A phenylalanine on one helix of the target, an actinomycete acyl-CoA thioesterase, lay beneath residues from both chains of the starting antibody Fv. Around it were hydrophobic patches and charged side chains on neighbouring helices, strands and loops. All structures and binding changes described here were predicted by a computational model, not observed.

Target: MFVHRIRVRYSECDQQGVMFVGHYMFYYDVALTELWRAHVCRYQDMVEKGDDMMVAESRLRYVRSARFDDQVDIEIPIHHLGTTSVITRPVFRVDGQVITEGEVRHVFIDPAANSKKPIPDYVRTALSTIE

Starting Fv: VH: QVQLVQSGAEVKKPGSSVKVSCKTSGGFFNNAAINWVRQAPGQGPEWMGRVVPVYGIINYAQKFQGRITITADKSTSTAYMELSSLTSEDTAIYYCARLRGPLPELGFVYWGQGTLVTVSS VL: QSVLTQPPSASGTPGQRVTISCSGSSSDIGLYGFNWYQHLPGTAPKLLMSSGDYRPSGVPARFSGSKSGTSASLAISGLRSEDEADYYCASLDLSRITDVFGGGTKLTVL

Predicted complex (target, then binder):
Amino acid sequence: MFVHRIRVRYSECDQQGVMFVGHYMFYYDVALTELWRAHVCRYQDMVEKGDDMMVAESRLRYVRSARFDDQVDIEIPIHHLGTTSVITRPVFRVDGQVITEGEVRHVFIDPAANSKKPIPDYVRTALSTIE
Amino acid sequence: QVQLVQSGAEVKKPGSSVKVSCKTSGGFFNNAAINWVRQAPGQGPEWMGRVVPVYGIINYAQKFQGRITITADKSTSTAYMELSSLTSEDTAIYYCARLRGPLPELGFVYWGQGTLVTVSS
Amino acid sequence: QSVLTQPPSASGTPGQRVTISCSGSSSDIGLYGFNWYQHLPGTAPKLLMSSGDYRPSGVPARFSGSKSGTSASLAISGLRSEDEADYYCASLDLSRITDVFGGGTKLTVL
């Protein structure tokens, strides 16, 4: 299972040291970029091949907020590999305890044609090896 | 293929507001992380804030908190940045800039042409 | 004060190799890579390098980048008069999911 760790900084928090909820999706995006780098390819290499992806749906459930200087572990299990879409179920943990969890659906696109496309074979193969 | 076209130059008096538009053509607007960056004479670029329509999220640099408002209109694929309580120190070229997609790795691949805002009395 | 420090100027003659440095002030700088931008007066900045060493399509091969720890370097080989510009390094800032820019280096081609 892929995990990426990010330390919460003051600029990400309100004056009480509580992380703004808007940053969880950005943390997910950073972690997903690192998942791609580790298992698929550099994201820019995928885009140069004419393959891209978009968030079609996202949902987060906040159990409690992270605080300044917490180390947030972001797990990104691959829940489903469809024909054109991938569903991930991110879990955010601090000290092993779940603080936020979600579900995000990406659809693969041809950016030149502005249309959906099947998950590229090299992506499907790479994501299939993550468990 | 993605183009960002900004509104024209403006001359403003101290204490007033300016609203700069950034229209996206080509590519997908909803997933765009539209960022606003300014560059004052003799200074490096300075990030001001962003809007991410697909997440419904807006973030502001702390320096501008309280005087900046960033919005997006999906029907026209246009983002807006409004800066209030202008001073001469706000004289700068204002850029909208965009990541390629939702993932942050590539930096600002697409830039608007810039909007000169001059604040003088 | 800039989190990223660049020399304010650099120079070289046509055909030479010039290197522009960028130093971060903390251990978190450069964790997700460094970006380089070229800025010519009257035009928008142009992304030259991403993630320290990746050259976007359309950028001449004589531009290259590297990183080590909290530092990055842009190199321009075969220097040309049209390379005279301002060069900015940037590093991803997680709090903004955006670049934080250095102060810039004015490159003069002699």
């Amino acid at each position: 299972m892929f995990v990426h760790r990010i330390r919460v900084r003051y600029s990400e928090c309100d004056q009480q040291g509580v992380m703004f909820v808007g940053h969880y999706m950005f943390y997910y995006d950073v972690a997903l970029t690192e998942l791609w780098r580790a298992h698929v390819c550099r994201y820019q290499d995928m885009v140069e091949k004419g393959d891209d992806m978009m968030v079609a749906e996202s949902r987060l459930r906040y159990v409690r907020s992270a605080r300044f200087d917490d180390q947030v572990d972001i797990e990104i299990p691959i829940h489903h590999l469809g024909t054109t879409s991938v569903i991930t179920r991110p879990v955010f943990r601090v000290d092993g305890q779940v603080i936020t969890e979600g579900e995000v659906r990406h659809v693969f696109i041809d950016p030149a044609a502005n249309s959906k496309k099947p998950i590229p074979d090299y992506v499907r193969t790479a994501l299939s090896t993550i468990e | 293929q993605v183009q960002l076209v900004q509104s024209g130059a403006e001359v403003k008096k101290p204490g007033s507001s300016v609203k700069v538009s950034c229209k996206t053509s080509g590519g997908f607007f909803n997933n765009a992380a539209i960022n606003w960056v300014r560059q004052a004479p003799g200074q490096g670029p300075e990030w001001m804030g962003r809007v991410v329509p697909v997440y419904g999220i807006i973030n502001y640099a702390q320096k501008f908190q309280g005087r900046i408002t960033i919005t997006a209109d999906k029907s026209t694929s246009t983002a807006y940045m409004e800066l209030s309580s202008l001073t001469s120190e706000d004289t700068a070229i204002y850029y909208c800039a965009r990541l390629r997609g939702p993932l942050p790795e590539l930096g600002f691949v697409y830039w608007g042409q810039g909007t000169l805002v001059t604040v003088s009395s | 004060q800039s989190v990223l420090t660049q020399p304010p100027s650099a120079s070289g003659t046509p055909g030479q190799r010039v290197t522009i440095s960028c130093s971060g002030s903390s251990s978190d700088i450069g964790l997700y890579g460094f970006n380089w931008y070229q800025h010519l007066p009257g035009t928008a900045p142009k992304l030259l390098m991403s993630s320290g060493d990746y050259r976007p399509s359309g950028v001449p091969a004589r531009f290259s980048g590297s990183k080590s720890g909290t530092s990055a370097s842009l190199a321009i080989s075969g220097l040309r008069s049209e390379d005279e510009a301002d060069y900015y390094c940037a590093s991803l800032d997680l709090s903004r999911i955006t670049d934080v820019f250095g102060g810039g280096t004015k490159l003069t081609v002699l």

Numbering is sequential along each chain, so the phenylalanine is target F26. Each candidate was made from the best design so far, the incumbent, and compared with it.

The first candidate was heavy-chain Y55R/L103Q with light-chain I97R. Y55 had hydrogen-bonded to target D29, L103 had lain against target D29, L32, Y43 and M53, and I97 against target F26. Against the incumbent, it lost on predicted affinity. No reliable pose emerged, perhaps because three largely hydrophobic side chains had turned polar together.

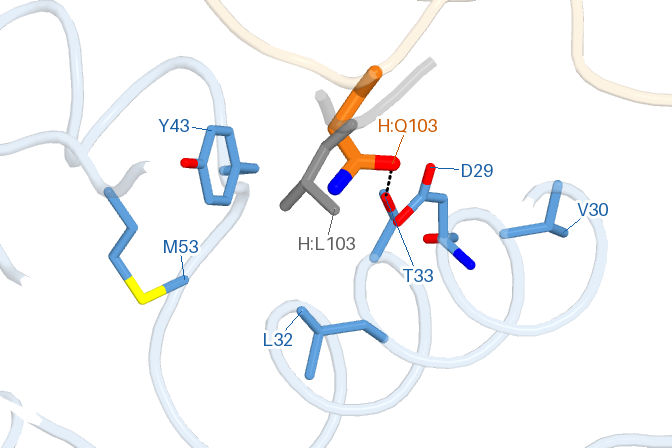
Heavy-chain L103Q near target D29, L32, Y43 and M53, with the old side chain gray, the new one orange and target residues blue. Only one of the repeated predictions is pictured each time, with dashes for its possible hydrogen bonds; the text follows the consensus of the predictions, so the two can differ.

Light-chain D28N/S50P/Y54R changed a salt bridge to target R9, a framework serine grazing target Q44, and a ring resting on target Q44 and E48. If it were adopted, the model indicated, the target would be held more weakly. Its placement was uncertain; the lost charge, the proline or the lost ring could each have contributed.

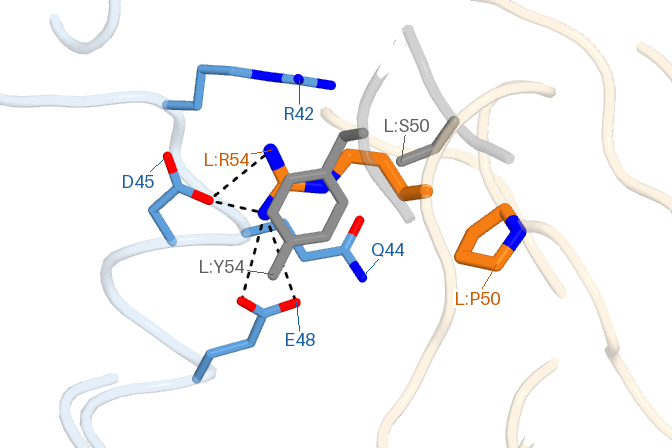
Light-chain Y54R and S50P near target R42, Q44, D45 and E48.

Heavy-chain E105F/L106Q came with light-chain D53Y. E105 had touched target T33, paired with R37 and hydrogen-bonded to the Y43 backbone. L106 had covered target Y43 and Q44, and D53 had paired with target R42. The combination weakened predicted affinity. With no dependable pose, the cost could not be assigned to any one mutation.

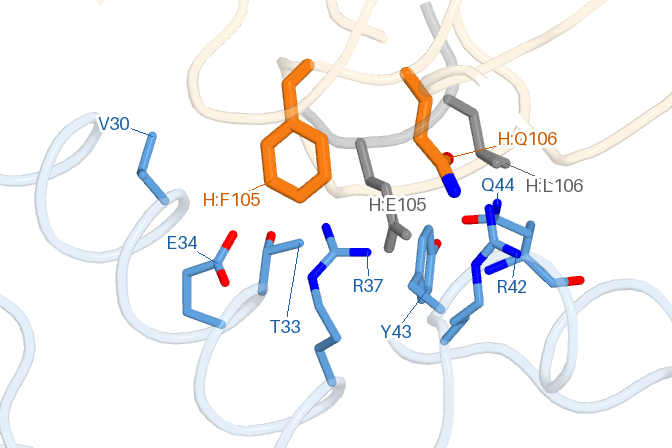
Heavy-chain E105F and L106Q, laid onto the earlier pose, near target T33, R37, Y43 and Q44.

Heavy-chain E105F was then tried alone, again replacing the CDR-H3 partner of target R37. It beat the incumbent on predicted affinity and was carried forward. The ring settled on target V30 and T33, while heavy-chain P104 took up contact with target F26 and heavy-chain R50 and V52 left it. Covering the helix face was apparently worth more than the salt bridge. The preceding loss therefore probably involved L106Q, D53Y or both.

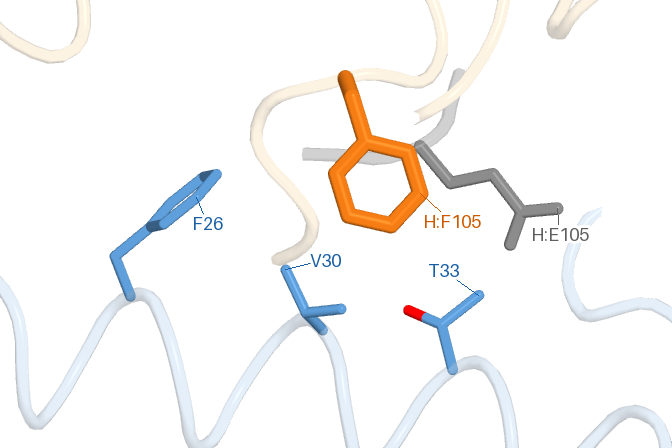
Heavy-chain E105F near target F26, V30 and T33, with the old binder laid onto the new pose.

Light-chain S57V altered a CDR-L2 serine whose backbone hydrogen-bonded to target E48. With it, the target was expected to be held more weakly. Valine touched E48 without that bond, and light-chain Y54 lost its bond to target D45, suggesting that this acidic edge preferred polar partners.

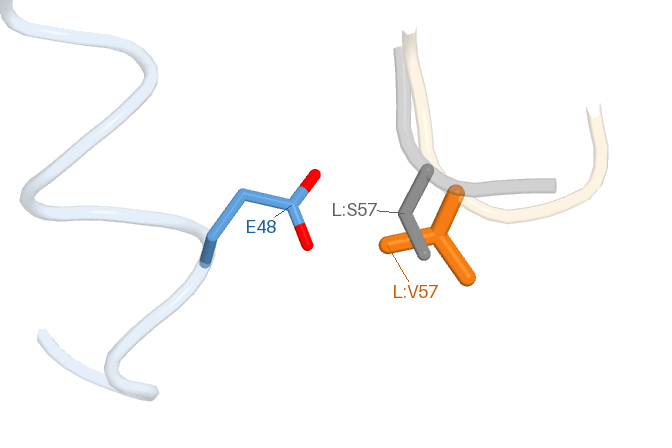
Light-chain S57V beside target E48.

Heavy-chain G26R with light-chain L31F/S51P changed residues that only brushed the target, at N114, R9 and R42/Q44 respectively. The set greatly weakened predicted affinity and could not be placed with confidence. Such faint contacts did not explain the loss, though removing a glycine and adding a proline might have distorted the loops.

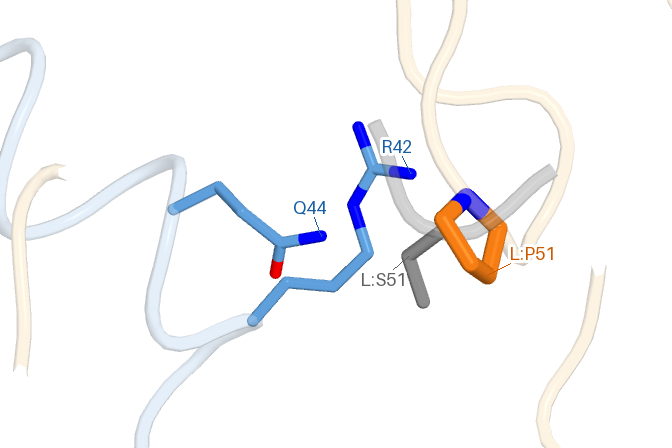
Light-chain S51P near target R42 and Q44.

Heavy-chain F28T with light-chain Y54N replaced two rings. F28 had rested on target I109 and S115, while Y54 had spanned target R42, Q44 and E48 and hydrogen-bonded to D45 and the Q44 backbone. The candidate lost heavily on predicted affinity, with no trustworthy pose. The short replacements probably could not cover the same surfaces.

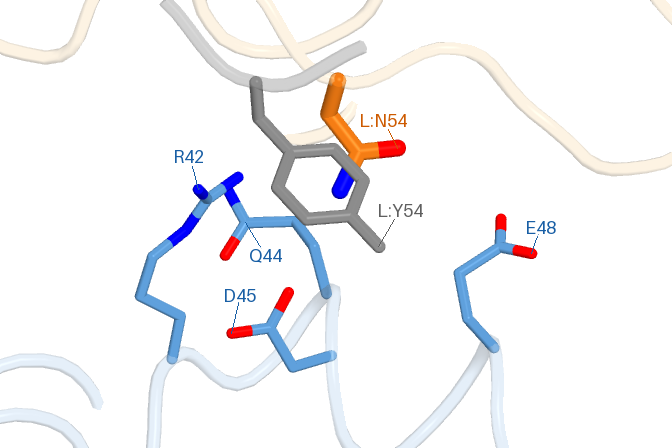
Light-chain Y54N near target R42, Q44, D45 and E48.

Light-chain Y32F/S57H/I97M changed residues touching target V30, E48 and H23/F26 respectively. Adopting it was predicted to loosen the hold on the target greatly. The model found no convincing pose, and the old contacts singled out no cause, although Y32F and I97M looked conservative.

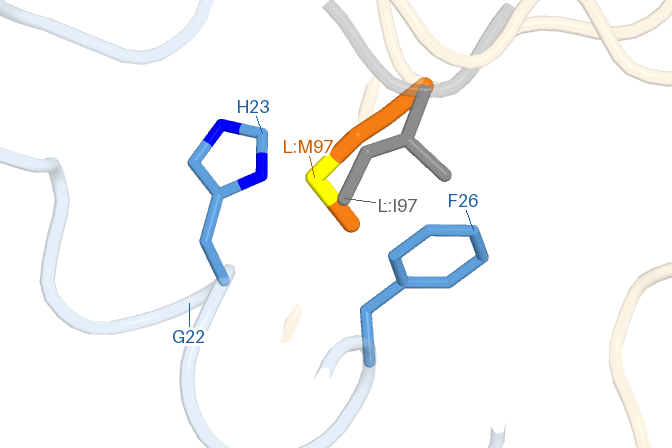
Light-chain I97M near target G22, H23 and F26.

Light-chain Y32W/S50H/Y54Q altered the ring on target V30, the serine skirting target R42 and Q44, and the tyrosine bonded to target D45. Predicted affinity fell sharply, and the pose was unresolved. Crowding or the missing Y54 ring may have been responsible. Every Y54 replacement had now accompanied a loss, though never in isolation.

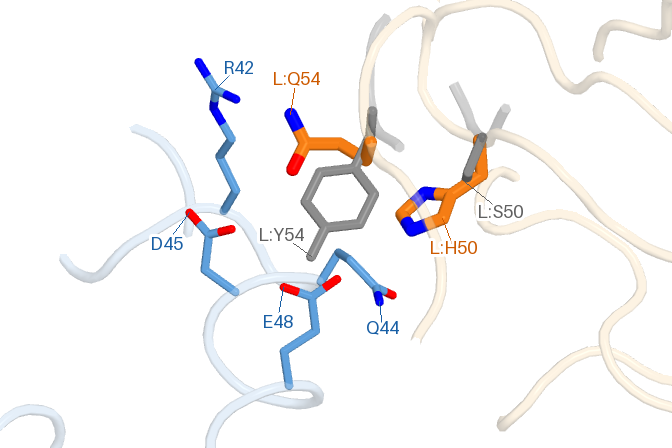
Light-chain Y54Q and S50H near target R42, Q44, D45 and E48.

Light-chain S27L replaced a CDR-L1 serine that hydrogen-bonded to target R9 through both side chain and backbone. It roughly tied on predicted affinity, and the incumbent stayed. Leucine hardly reached R9, so those bonds seemed to be worth little, perhaps because water could replace them.

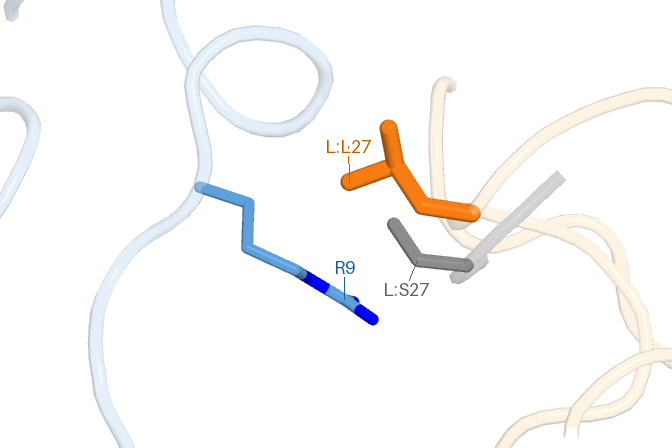
Light-chain S27L beside target R9.

Heavy-chain L103A shortened a CDR-H3 side chain then lying against target D29, T33 and Y43. With it, the target was predicted to be held more tightly, and it became the incumbent. Alanine kept only the T33 contact. The reduced packing did not explain the gain, though branched leucine may have fitted awkwardly.

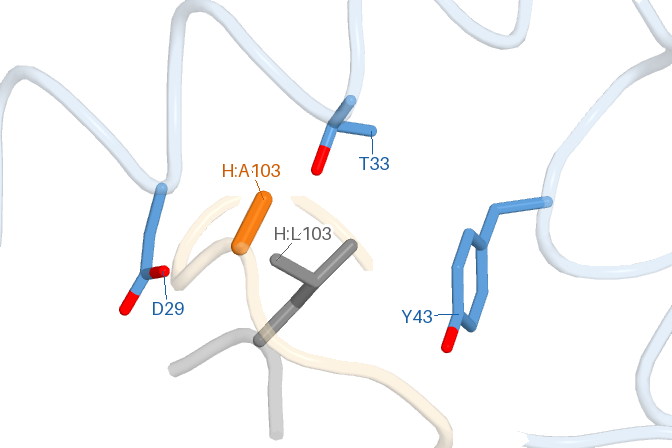
Heavy-chain L103A near target D29, T33 and Y43.

Heavy-chain A103M with light-chain G30N changed that alanine on target T33 and a glycine with no steady contact. The pair improved predicted affinity and was kept. Methionine reached target D29, L32 and Y43, and asparagine hydrogen-bonded to target R9 and E12, while light-chain D28 lost its salt bridge to R9. An unbranched chain may have fitted where leucine did not, and an amide could serve both charges, but neither mutation was isolated.

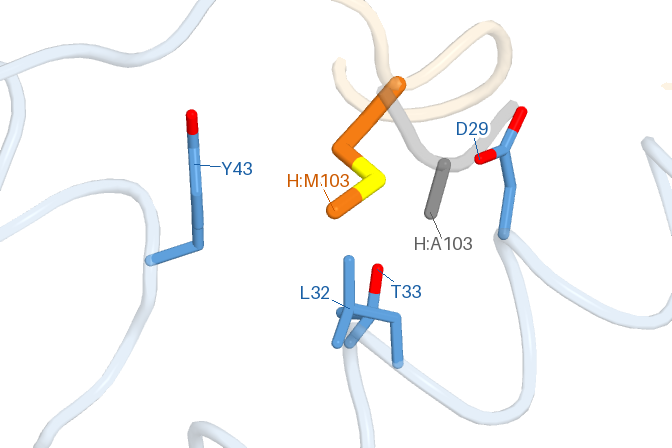
Heavy-chain A103M near target D29, L32, T33 and Y43.

Heavy-chain N31Y/P102M/P104M changed a contact with target M54, a proline skimming the region around target D52, and a proline on target F26 and D29. It won on predicted affinity and replaced the incumbent. Y31 lay on target I109 and P111 as heavy-chain F28 lost its contacts, and M104 only grazed target F26. M102 covered target M54 and hydrogen-bonded to D52 through its backbone, which unlike proline's has an NH. Better coverage of the strands plausibly helped, though the credit could not be divided.

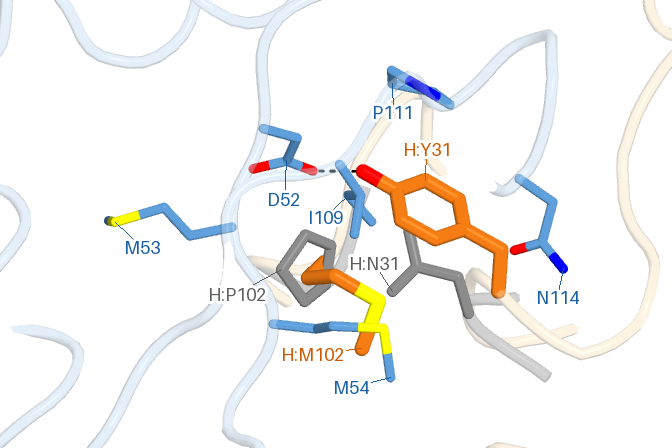
Heavy-chain N31Y and P102M near target D52, M54, I109 and P111, with the old binder laid onto the new pose.

Heavy-chain L106F came with light-chain S27E/S51T. L106 had touched target Q44, S51 had hydrogen-bonded to it, and S27 had brushed target R9 and Y10. On adoption, the target was expected to be held far more weakly. F106 reached target Y43 and Q44, but T51 lost the bond, E27 found no steady partner and the pose shifted. Extra bulk around Q44 may have displaced the binder.

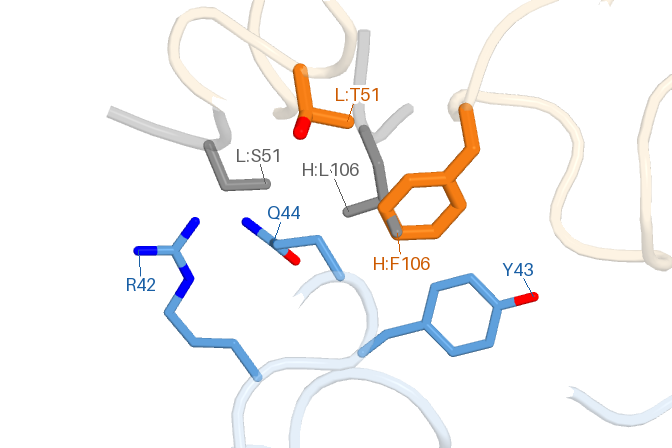
Heavy-chain L106F and light-chain S51T near target R42, Y43 and Q44.

Heavy-chain G101Y replaced a CDR-H3 glycine lightly touching target V47 and D52. It greatly weakened predicted affinity. Tyrosine merely skimmed target Y43 and D52, while heavy-chain Y31 left target I109 and light-chain S51 lost its bond to target Q44. The loop probably needed glycine's small size or flexibility.

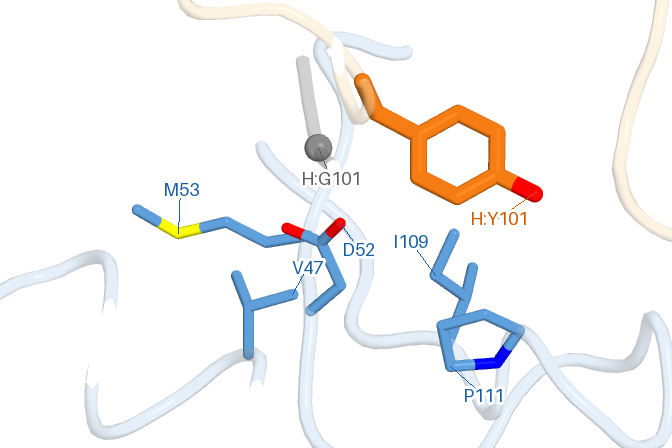
Heavy-chain G101Y near target V47, D52, M53 and I109.

The best design combined heavy-chain N31Y/P102M/L103M/P104M/E105F with light-chain G30N. Its predicted affinity was far better than the start's, and its modelled interface was confident.

Final Fv: VH: QVQLVQSGAEVKKPGSSVKVSCKTSGGFFNYAAINWVRQAPGQGPEWMGRVVPVYGIINYAQKFQGRITITADKSTSTAYMELSSLTSEDTAIYYCARLRGMMMFLGFVYWGQGTLVTVSS VL: QSVLTQPPSASGTPGQRVTISCSGSSSDINLYGFNWYQHLPGTAPKLLMSSGDYRPSGVPARFSGSKSGTSASLAISGLRSEDEADYYCASLDLSRITDVFGGGTKLTVL

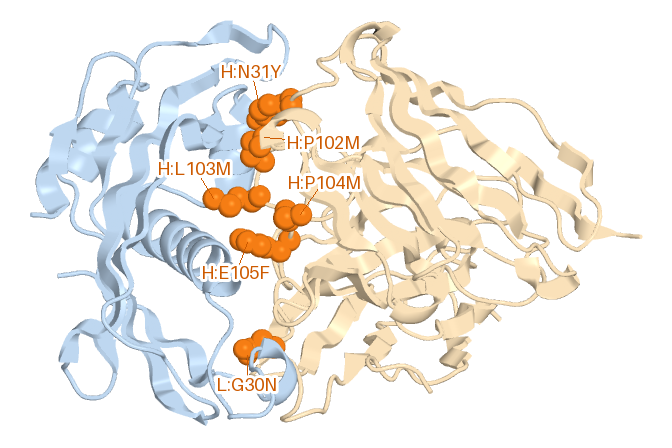
The final complex, with the target pale blue, the binder pale orange and side chains that differ from the start as orange spheres.

The predictions favored hydrophobic cover at the centre of this site. The clearest evidence was for phenylalanine at heavy-chain 105, over target V30 and T33, and for alanine over leucine at heavy-chain 103. Supported only in combinations were methionine at heavy-chain 103 against target Y43, methionine at 102 on target M54 and tyrosine at 31 on target I109 and P111. Light-chain I97 remained on target F26.

At the edges, the favored design used hydrogen-bonding side chains and a salt-bridging aspartate: light-chain N30 for target R9 and E12, S50 and S51 for target Q44, Y54 and S57 for target D45 and E48, and D53 for target R37 and R42. The predictions argued against bulk at heavy-chain G101 and valine at light-chain 57 and, less directly, against replacing light-chain Y32 or Y54, putting prolines at light-chain 50 or 51, or crowding target Q44.